# A helical minibinder at the surface of a Bacillus lipoprotein

The starting design is a 74-residue minibinder of three helices that lays its second helix along a lipoprotein from Bacillus. All structures and binding effects described here are computed predictions, and none is an experimental observation.

Target sequence: MKRKLLTALTCGTLLLSMAACSSNEKPAAESKPKQEEKVQEKPKVQTIQKQQKDSYVVSEDDLSKAAQSIGEIQNEQTINDMMIHMSFQKLIFNGNNLHVLGTRDVGRFQMTKENIQYLKNNLNVINNDERQKYESILNKWYDGNFESAVEDYSEIHYLRSGKKLSVEGSKLAKKTDSDEKEFILHFFGQEGLDIHNKEWRHGEL

Starting binder sequence: NKELDRLRAQARALIKEVEVANEKEKDIVRQQFLSVEIDAIEVFSDGPSVTEEEAKYYKKRLQELIADFAEKLR

The predicted pose of the binder on its target:
């Protein structure tokens, strides 16, 4: 009974709204041009790249799975910790791709749009001026922008511990695509790779 | 470091037992473990904050976590 009600709440009308809004479909930019006058005003703004980058829409079922996996977020430290854990997918430390703690069975958290969105939905637990810093980073990541991942990690680390990483002497770098693929397959399996390639169309591995 | 690996494995096993024995504590113990794991990652990855004192601190946090989880099962 209660399970049915939760399912109805999560699947219902929300998906319709988001799908209609974002996926004007197939960047069907052409197929639905009448929908948005702004396409005309900013011909370059209607760039296919932007529509393509934002085409995947997080479902309520995905958000529910993220909530179940991450758990209830009660404070800033949980958001900080989760952002650090997800960033391990994008970063390599001292040349060590997989053995950041060493075991196949260690729970890691994949950098997914639903995990990012779940954190964004819970930023209100941060009741200080630093909330905007977390939000800024999560917005970049949601859009698939990981160019500053090393600096993002450094800022999150600073927010956590009060210590800044020394990037110059540091062996911290972005993973290559090959390293990221290996990381995803190792911790999350083929299912994790399929999710990644579905969500990040320009970052397919 | 094999000792830290054993302590981590022990903590994970206790988390699974707490999840079964005490569903309402599930998220708390999982999140506590995840927080401690970040400190381990910095230790093993030769992070900028890794020191002998920090490595000893991480081991102590793991031992405390294990004791807390074991207490929840009694």
């Amino acid at each position: 009974m209660k399970r049915k009600l939760l399912t109805a709440l999560t699947c219902g009308t929300l998906l319709l709204s988001m799908a209609a809004c974002s996926s004007n479909e197939k960047p069907a930019a052409e197929s639905k041009p009448k929908q948005e006058e702004k396409v005309q005003e900013k011909p370059k703004v209607q760039t296919i790249q932007k529509q393509q980058k934002d085409s995947y829409v997080v479902s309520e079922d995905d958000l529910s799975k993220a909530a179940q996996s991450i758990g209830e977020i009660q404070n800033e430290q949980t958001i900080n910790d989760m952002m650090i854990h997800m960033s391990f997918q994008k970063l390599i430390f001292n040349g060590n791709n997989l053995h950041v703690l060493g075991t196949r069975d260690v729970g890691r958290f994949q950098m997914t749009k639903e995990n990012i969105q779940y954190l964004k939905n819970n930023l209100n637990v941060i009741n200080n001026d630093e909330r905007q810093k977390y939000e800024s980073i999560l917005n970049k990541w949601y859009d698939g922008n990981f160019e500053s991942a090393v600096e993002d990690y450094s800022e999150i680390h600073y927010l956590r511990s009060g210590k800044k990483l020394s990037v110059e002497g540091s062996k911290l770098a972005k993973k290559t695509d090959s390293d990221e693929k290996e990381f995803i397959l190792h911790f999350f399996g083929q299912e994790g790779l399929d999710i990644h390639n579905k969500e990040w169309r320009h970052g397919e591995l | 470091n094999k000792e830290l690996d054993r302590l981590r494995a022990q903590a994970r096993a206790l988390i699974k037992e707490v999840e079964v024995a005490n569903e309402k504590e599930k998220d708390i113990v999982r999140q506590q473990f995840l927080s401690v794991e970040i400190d381990a990652i910095e230790v093993f990855s030769d992070g900028p904050s890794v020191t002998e004192e920090e490595a000893k601190y991480y081991k102590k946090r793991l031992q405390e976590l294990i004791a807390d989880f074991a207490e929840k099962l009694r």

The first turns of helix 2 hydrogen-bond to the target backbone between S69 and E72. Its middle lies against target D81, I84, H85 and R160, and its far end reaches target F88, F93 and L101. Helix 1 also touches the target loop that carries L101 and V106.

Each candidate is made from, and compared with, the best design so far, called the template. Residues belong to the binder unless marked as the target's.

## The first turns and middle of helix 2

The first candidate combines R to V at position 8 with S to R at position 35. R8, in helix 1, rests on target L101 and bonds to its backbone, while S35 hydrogen-bonds to target Q77, D81 and R160. The pair scores about level with the template, which is kept. V8 has no stable partner, and R35 forms a salt bridge with target D81 but lies near the positive target R160. Gains and losses may cancel in the shifted pose.

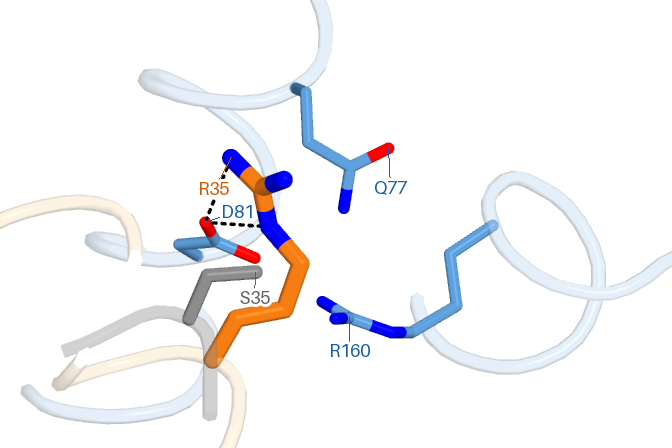
S to R at position 35 beside target Q77, D81 and R160, with the old side chain gray, the new one orange and target residues blue. Here and below, any dashes link polar atoms that lie close in one sampled model; the text goes by what most predictions agree on, which may be fewer bonds.

Next come I to D at position 38 and E to L at position 42. I38 nestles among target D81, I84, H85 and R160, and E42 hydrogen-bonds to target H157. This candidate scores far below the template and cannot be placed reliably. Burying a carboxylate beside target D81 is probably costly, and leucine cannot supply the glutamate's hydrogen bond.

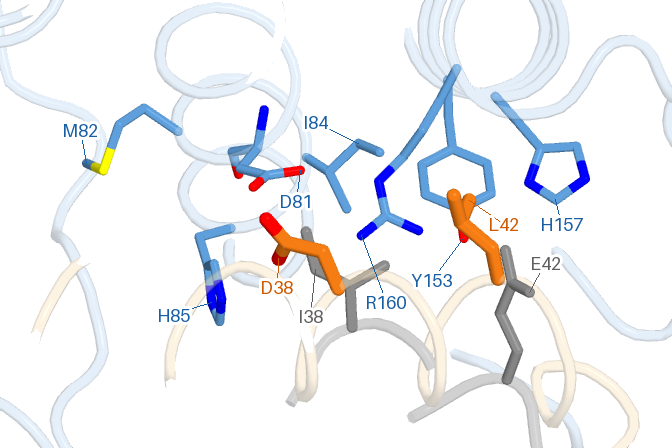
I to D at position 38 and E to L at position 42, overlaid on the template's pose near target D81, I84, H85, H157 and R160.

D to Y at position 27 and Q to K at position 31 alter the start of the helix. D27 touches target G71 and bonds to the backbone of target E72; Q31 bonds to the target backbone at I70 and E72 and leans on target T78. The result falls far below the template, with no dependable pose. A bulky ring and a lysine may be poor matches for these closely spaced backbone groups.

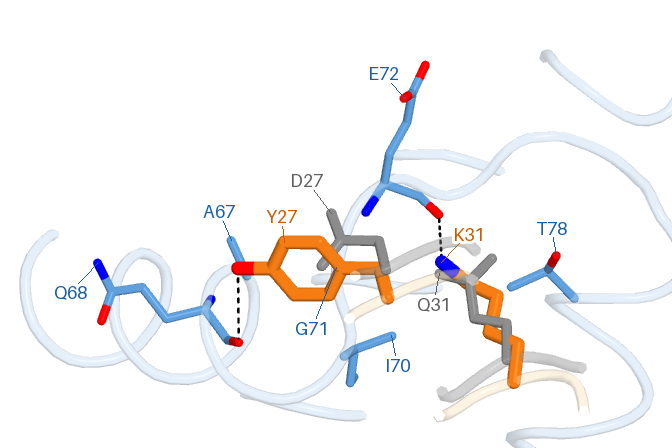
D to Y at position 27 and Q to K at position 31, with target I70, G71, E72 and T78.

## The two ends of helix 2

At the far end, S to Y at position 45 accompanies D to L at position 46. S45 touches target F93, and D46 only grazes target N94. The candidate scores far above the template and takes its place. In a shifted pose, Y45 lies against target F93, N96, H99 and V100 and bonds to the backbone of the last, while L46 meets target F93 and Y153. I41 now reaches target F93 too. Together, the larger side chains appear to cover an aromatic patch that the small polar ones leave exposed.

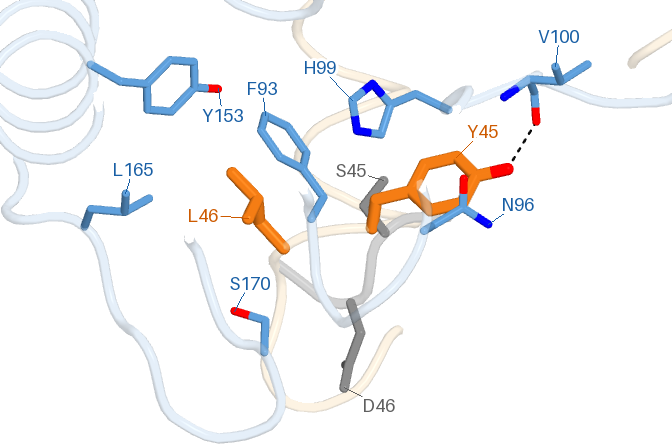
S to Y at position 45 and D to L at position 46, among target F93, N96, H99, V100 and Y153.

With Y45 and L46 in place, D to N at position 27 is paired with I to V at position 38. D27 contacts target G71 and E72, close to the latter's negative charge, and I38 sits between target D81, I84, H85 and R160. Although both replacements are conservative, they score far below the template. The pose shifts, N27 keeps the aspartate's contacts, and V38 no longer reaches target D81. An underfilled site is a plausible cause, though the lost charge at 27 may also matter.

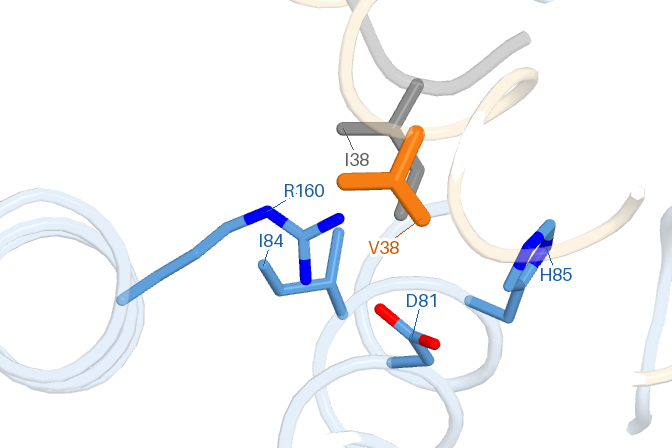
I to V at position 38, with target D81, I84, H85 and R160.

Another candidate carries Y to H at position 45 and P to R at position 48. Y45 spans target F93, N96, H99 and V100, whereas P48, in the following loop, just brushes target S166. It scores far below the template. H45 touches only target V100 and L101, R48 finds no lasting partner, and the shifted binder loses I41's contact with target F93. The smaller ring probably covers this patch less well.

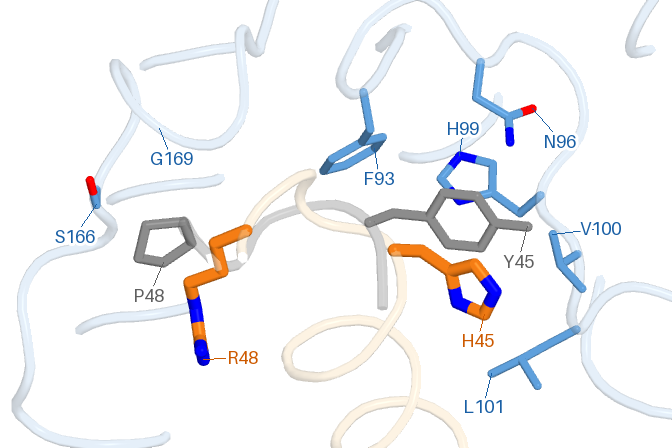
Y to H at position 45 and P to R at position 48, near target F93, H99, V100, L101 and S166.

D to H at position 27 and P to H at position 48 replace the residues beside target G71 and E72 at one end and target S166 at the other. This combination scores below the template. H27 lies along target S69 to G71 and bonds to the backbone of target Q68, while H48 stays peripheral. The accompanying shift parts I38 from target H85 and breaks E42's bond to target Y153, which may outweigh the additions.

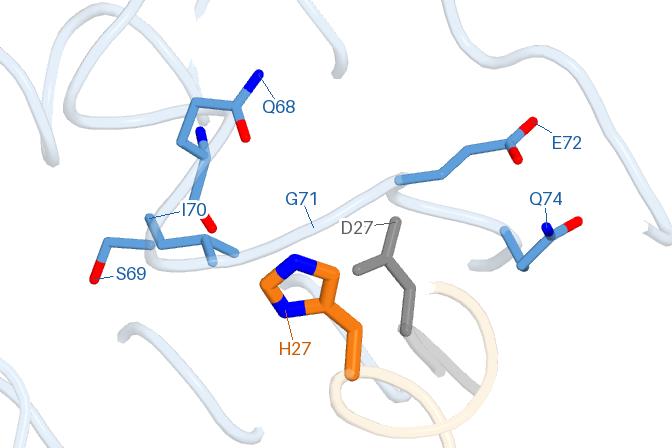
D to H at position 27, alongside target Q68, S69, I70, G71 and E72.

## Position 31 and the face of helix 2

Q to L at position 31 comes with Y to F at position 45. In the template, Q31 hydrogen-bonds to target T78 and the target backbone at I70 and E72, and Y45 to the backbone of target V100. The candidate scores far below the template. It adopts a different pose in which neither new residue holds a contact, suggesting that one or both of the removed polar groups help to position the helix.

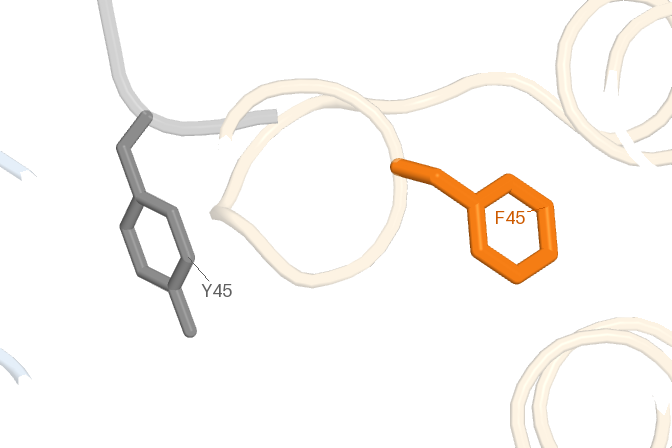
Y to F at position 45, with the template overlaid on the candidate's pose and no target residue close enough to draw.

Q to Y at position 31 and S to Y at position 35 replace that same glutamine and the serine bonded to target D81 and R160. The two tyrosines score far below the template, and no trustworthy pose emerges. There may be too little room for rings at these polar sites.

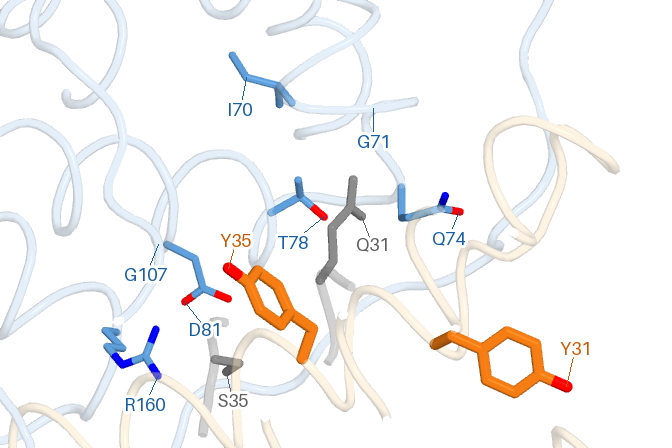
Q to Y at position 31 and S to Y at position 35, overlaid on the template's pose near target I70, T78, D81 and R160.

Q to H at position 31 is then combined with E to Q at position 42. Q31 bonds to target I70, E72 and T78, and E42 to target Y153 and H157. Here the design scores below the template. In a shifted pose, H31 keeps the backbone bond to target I70 and Q42 the bond to target Y153, but their other hydrogen bonds disappear. The polar substitutes seem to reproduce only part of the original network.

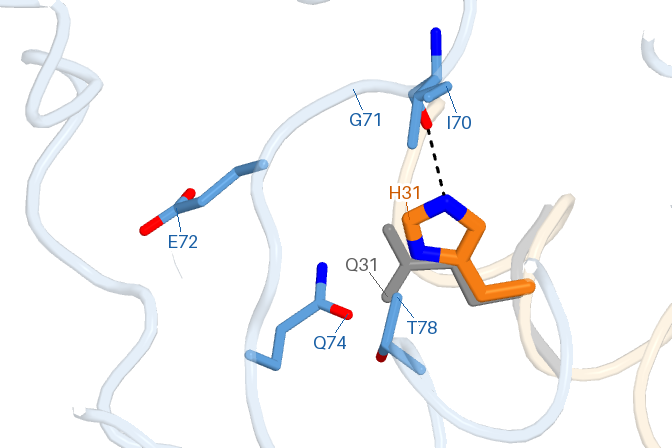
Q to H at position 31, with target I70, E72 and T78.

The next pair is L to N at position 34 and P to Y at position 48. L34 rests against target H85 and F109, while P48 hardly reaches target S166. It too comes in below the template. N34 hydrogen-bonds to target H85 but leaves target F109, and Y48 gains contacts with target S166 and K171. These additions at the rim apparently fail to repay the loss of a central nonpolar contact.

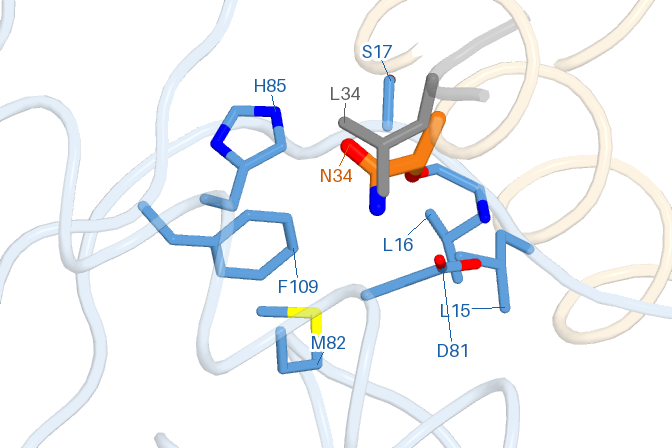
L to N at position 34, near target D81, M82, H85 and F109.

Q to F at position 31 and I to L at position 41 change the glutamine bonded to target I70, E72 and T78 and the isoleucine lodged among target F88, F93, H99 and L101. Scoring far below the template, this candidate also sits differently: F31 has no stable contact, and L41 retains only target L101. Lost hydrogen bonds, altered side-chain branching or both could be responsible.

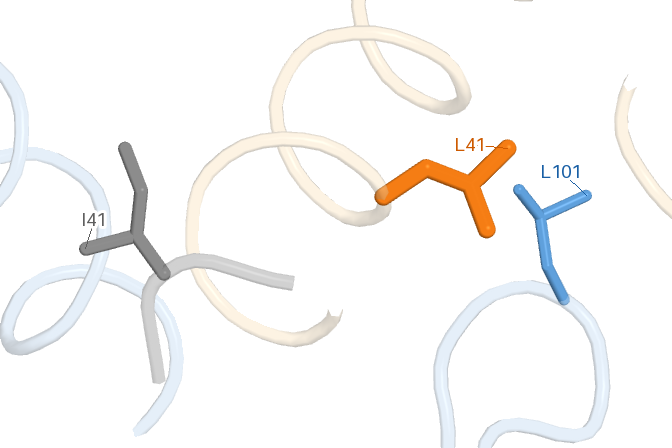
I to L at position 41 beside target L101, with the template overlaid on the candidate's pose.

## The target's L101 loop and its surroundings

D to Q at position 5 is tried with E to Y at position 37. D5, in helix 1, touches target G102 and hydrogen-bonds to target T103; E37 lies against target L101. The candidate scores above the template, and both replacements are carried forward. Q5 makes no lasting contact, but Y37 meets target H85, F88, L101 and R108, hydrogen-bonding to the arginine. The ring plausibly fills space between the target's helix and loop, although the shifted pose loosens D27's contacts and the two replacements are not tested separately.

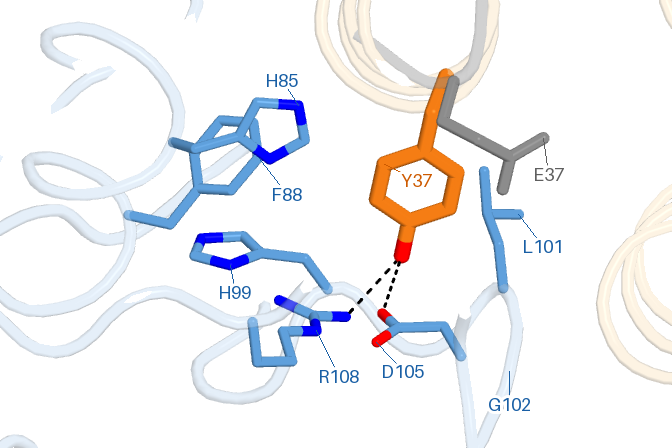
E to Y at position 37, among target H85, F88, L101 and R108.

D to Q at position 27 accompanies F to Y at position 69. D27 now only skims target G71, E72 and Q74, while F69, in helix 3, rests on target V106. The result scores far below the template. Q27 remains marginal, and both Y69 and L34 lose touch with target V106. An added hydroxyl may suit that nonpolar spot poorly, but Q31 also loses its bond to target T78, so the cost could arise at either site.

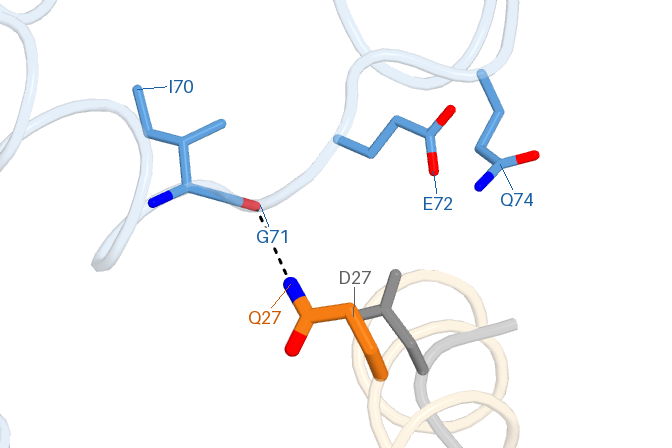
D to Q at position 27, with target I70, G71, E72 and Q74.

A to D at position 40 and I to K at position 66 both concern target L101, which A40 grazes and I66 contacts from helix 3. Together they score far below the template, leaving the pose uncertain. Charged groups are probably unwelcome around this leucine, where they would have to shed water.

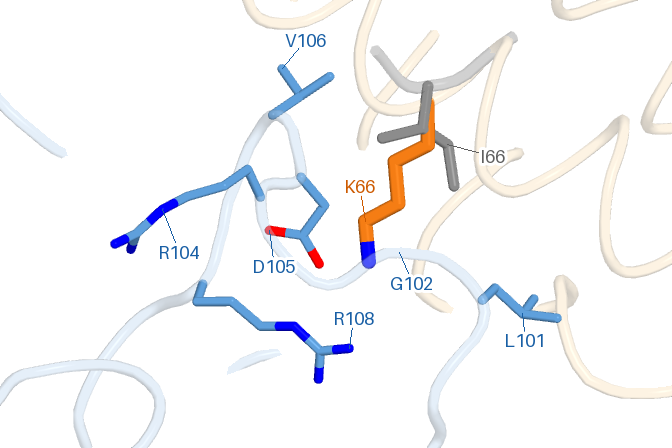
I to K at position 66, overlaid on the template's pose near target L101, G102 and V106.

L to Q at position 34 is joined by L to E at position 46. L34 touches target H85, V106 and F109, and L46 touches target F93, L165 and K171. This candidate lands far below the template. Q34 keeps the leucine's neighbours and adds a backbone bond to target V106. E46 bonds to target Y153 and H157 but leaves target F93, and E42 loses its bond to target Y153. New hydrogen bonds seem a poor exchange for buried hydrocarbon at these positions.

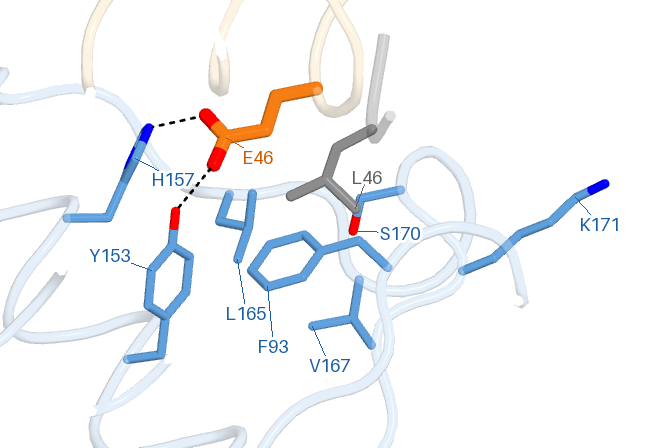
L to E at position 46, with target F93, Y153, H157, L165 and K171.

Y to Q at position 45 is paired with K to F at position 59. Y45 lies against target F93, N96 and H99 and bonds to target N94 and V100, whereas K59 merely brushes target V100 and L101. The design scores far below the template and has no reliable placement. Loss of the tyrosine would fit the other results at 45, though F59 may contribute.

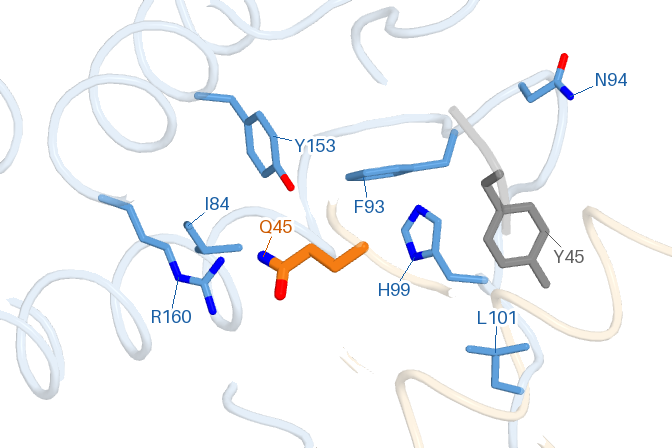
Y to Q at position 45, overlaid on the template's pose near target F93, N94, H99 and L101.

Q to D at position 5 restores the starting residue, alongside F to I at position 44. Neither Q5 nor F44 holds a stable contact with the target. The candidate scores above the template and replaces it. Neither new residue engages the target steadily either. Elsewhere, D27 regains its backbone bond to target E72 and A70 meets target V106, while L34 and Y37 give up some contacts. These changes do not clearly explain the gain.

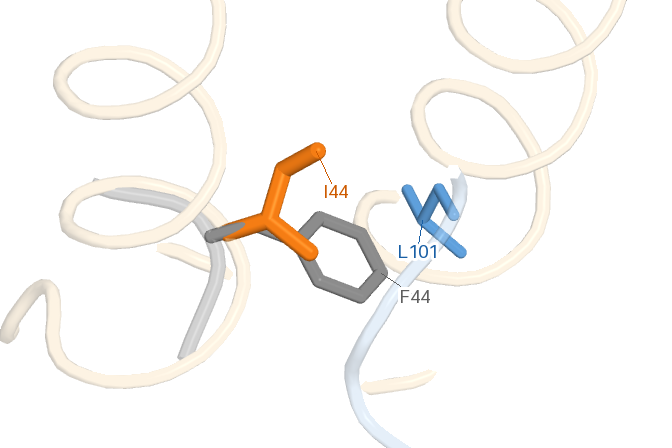
F to I at position 44, near target L101.

## The interface as a whole

This last template is the best design overall and scores far above the start. It differs by E to Y at position 37, F to I at position 44, S to Y at position 45 and D to L at position 46, and its interface is predicted with confidence.

Final binder sequence: NKELDRLRAQARALIKEVEVANEKEKDIVRQQFLSVYIDAIEVIYLGPSVTEEEAKYYKKRLQELIADFAEKLR

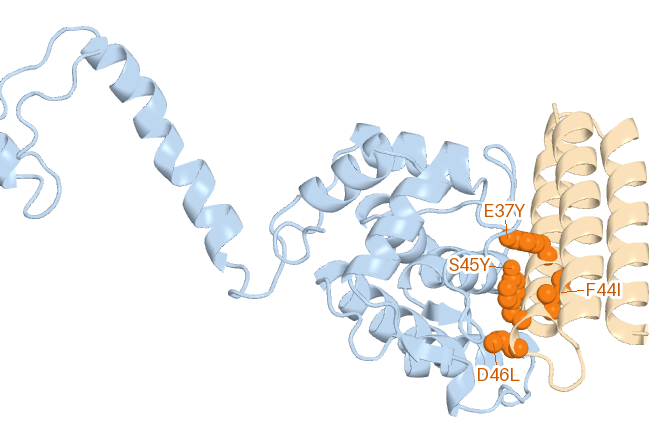
The whole final complex, with the target pale blue, the binder pale orange and side chains that differ from the start as orange spheres.

The predictions favor an interface carried by helix 2, although paired replacements make each single preference an inference. Its nonpolar face has leucine at 34 against target H85 and F109, isoleucine at 38 against target I84 and H85, and isoleucine at 41 against target F88, F93 and L101. Tyrosine at 45 and leucine at 46 cover target F93, and tyrosine at 37 links target H85 to the L101 loop. Helix 3 adds L62, I66, F69 and A70 around target L101 and V106.

The favored polar residues are those whose reach matches their partners: aspartate at 27 and glutamine at 31 for the target backbone near E72, serine at 35 and aspartate at 39 for target R160, and glutamate at 42 for target Y153 and H157. Arginine at 35 appears tolerated in the one pairing tried. For predicted binding, the things to avoid are charged or polar replacements at 34, 38, 40, 46 and 66, shortened or reshaped isoleucines at 38 and 41, rings at 27, 31 and 35, and the loss of either Q31 or Y45.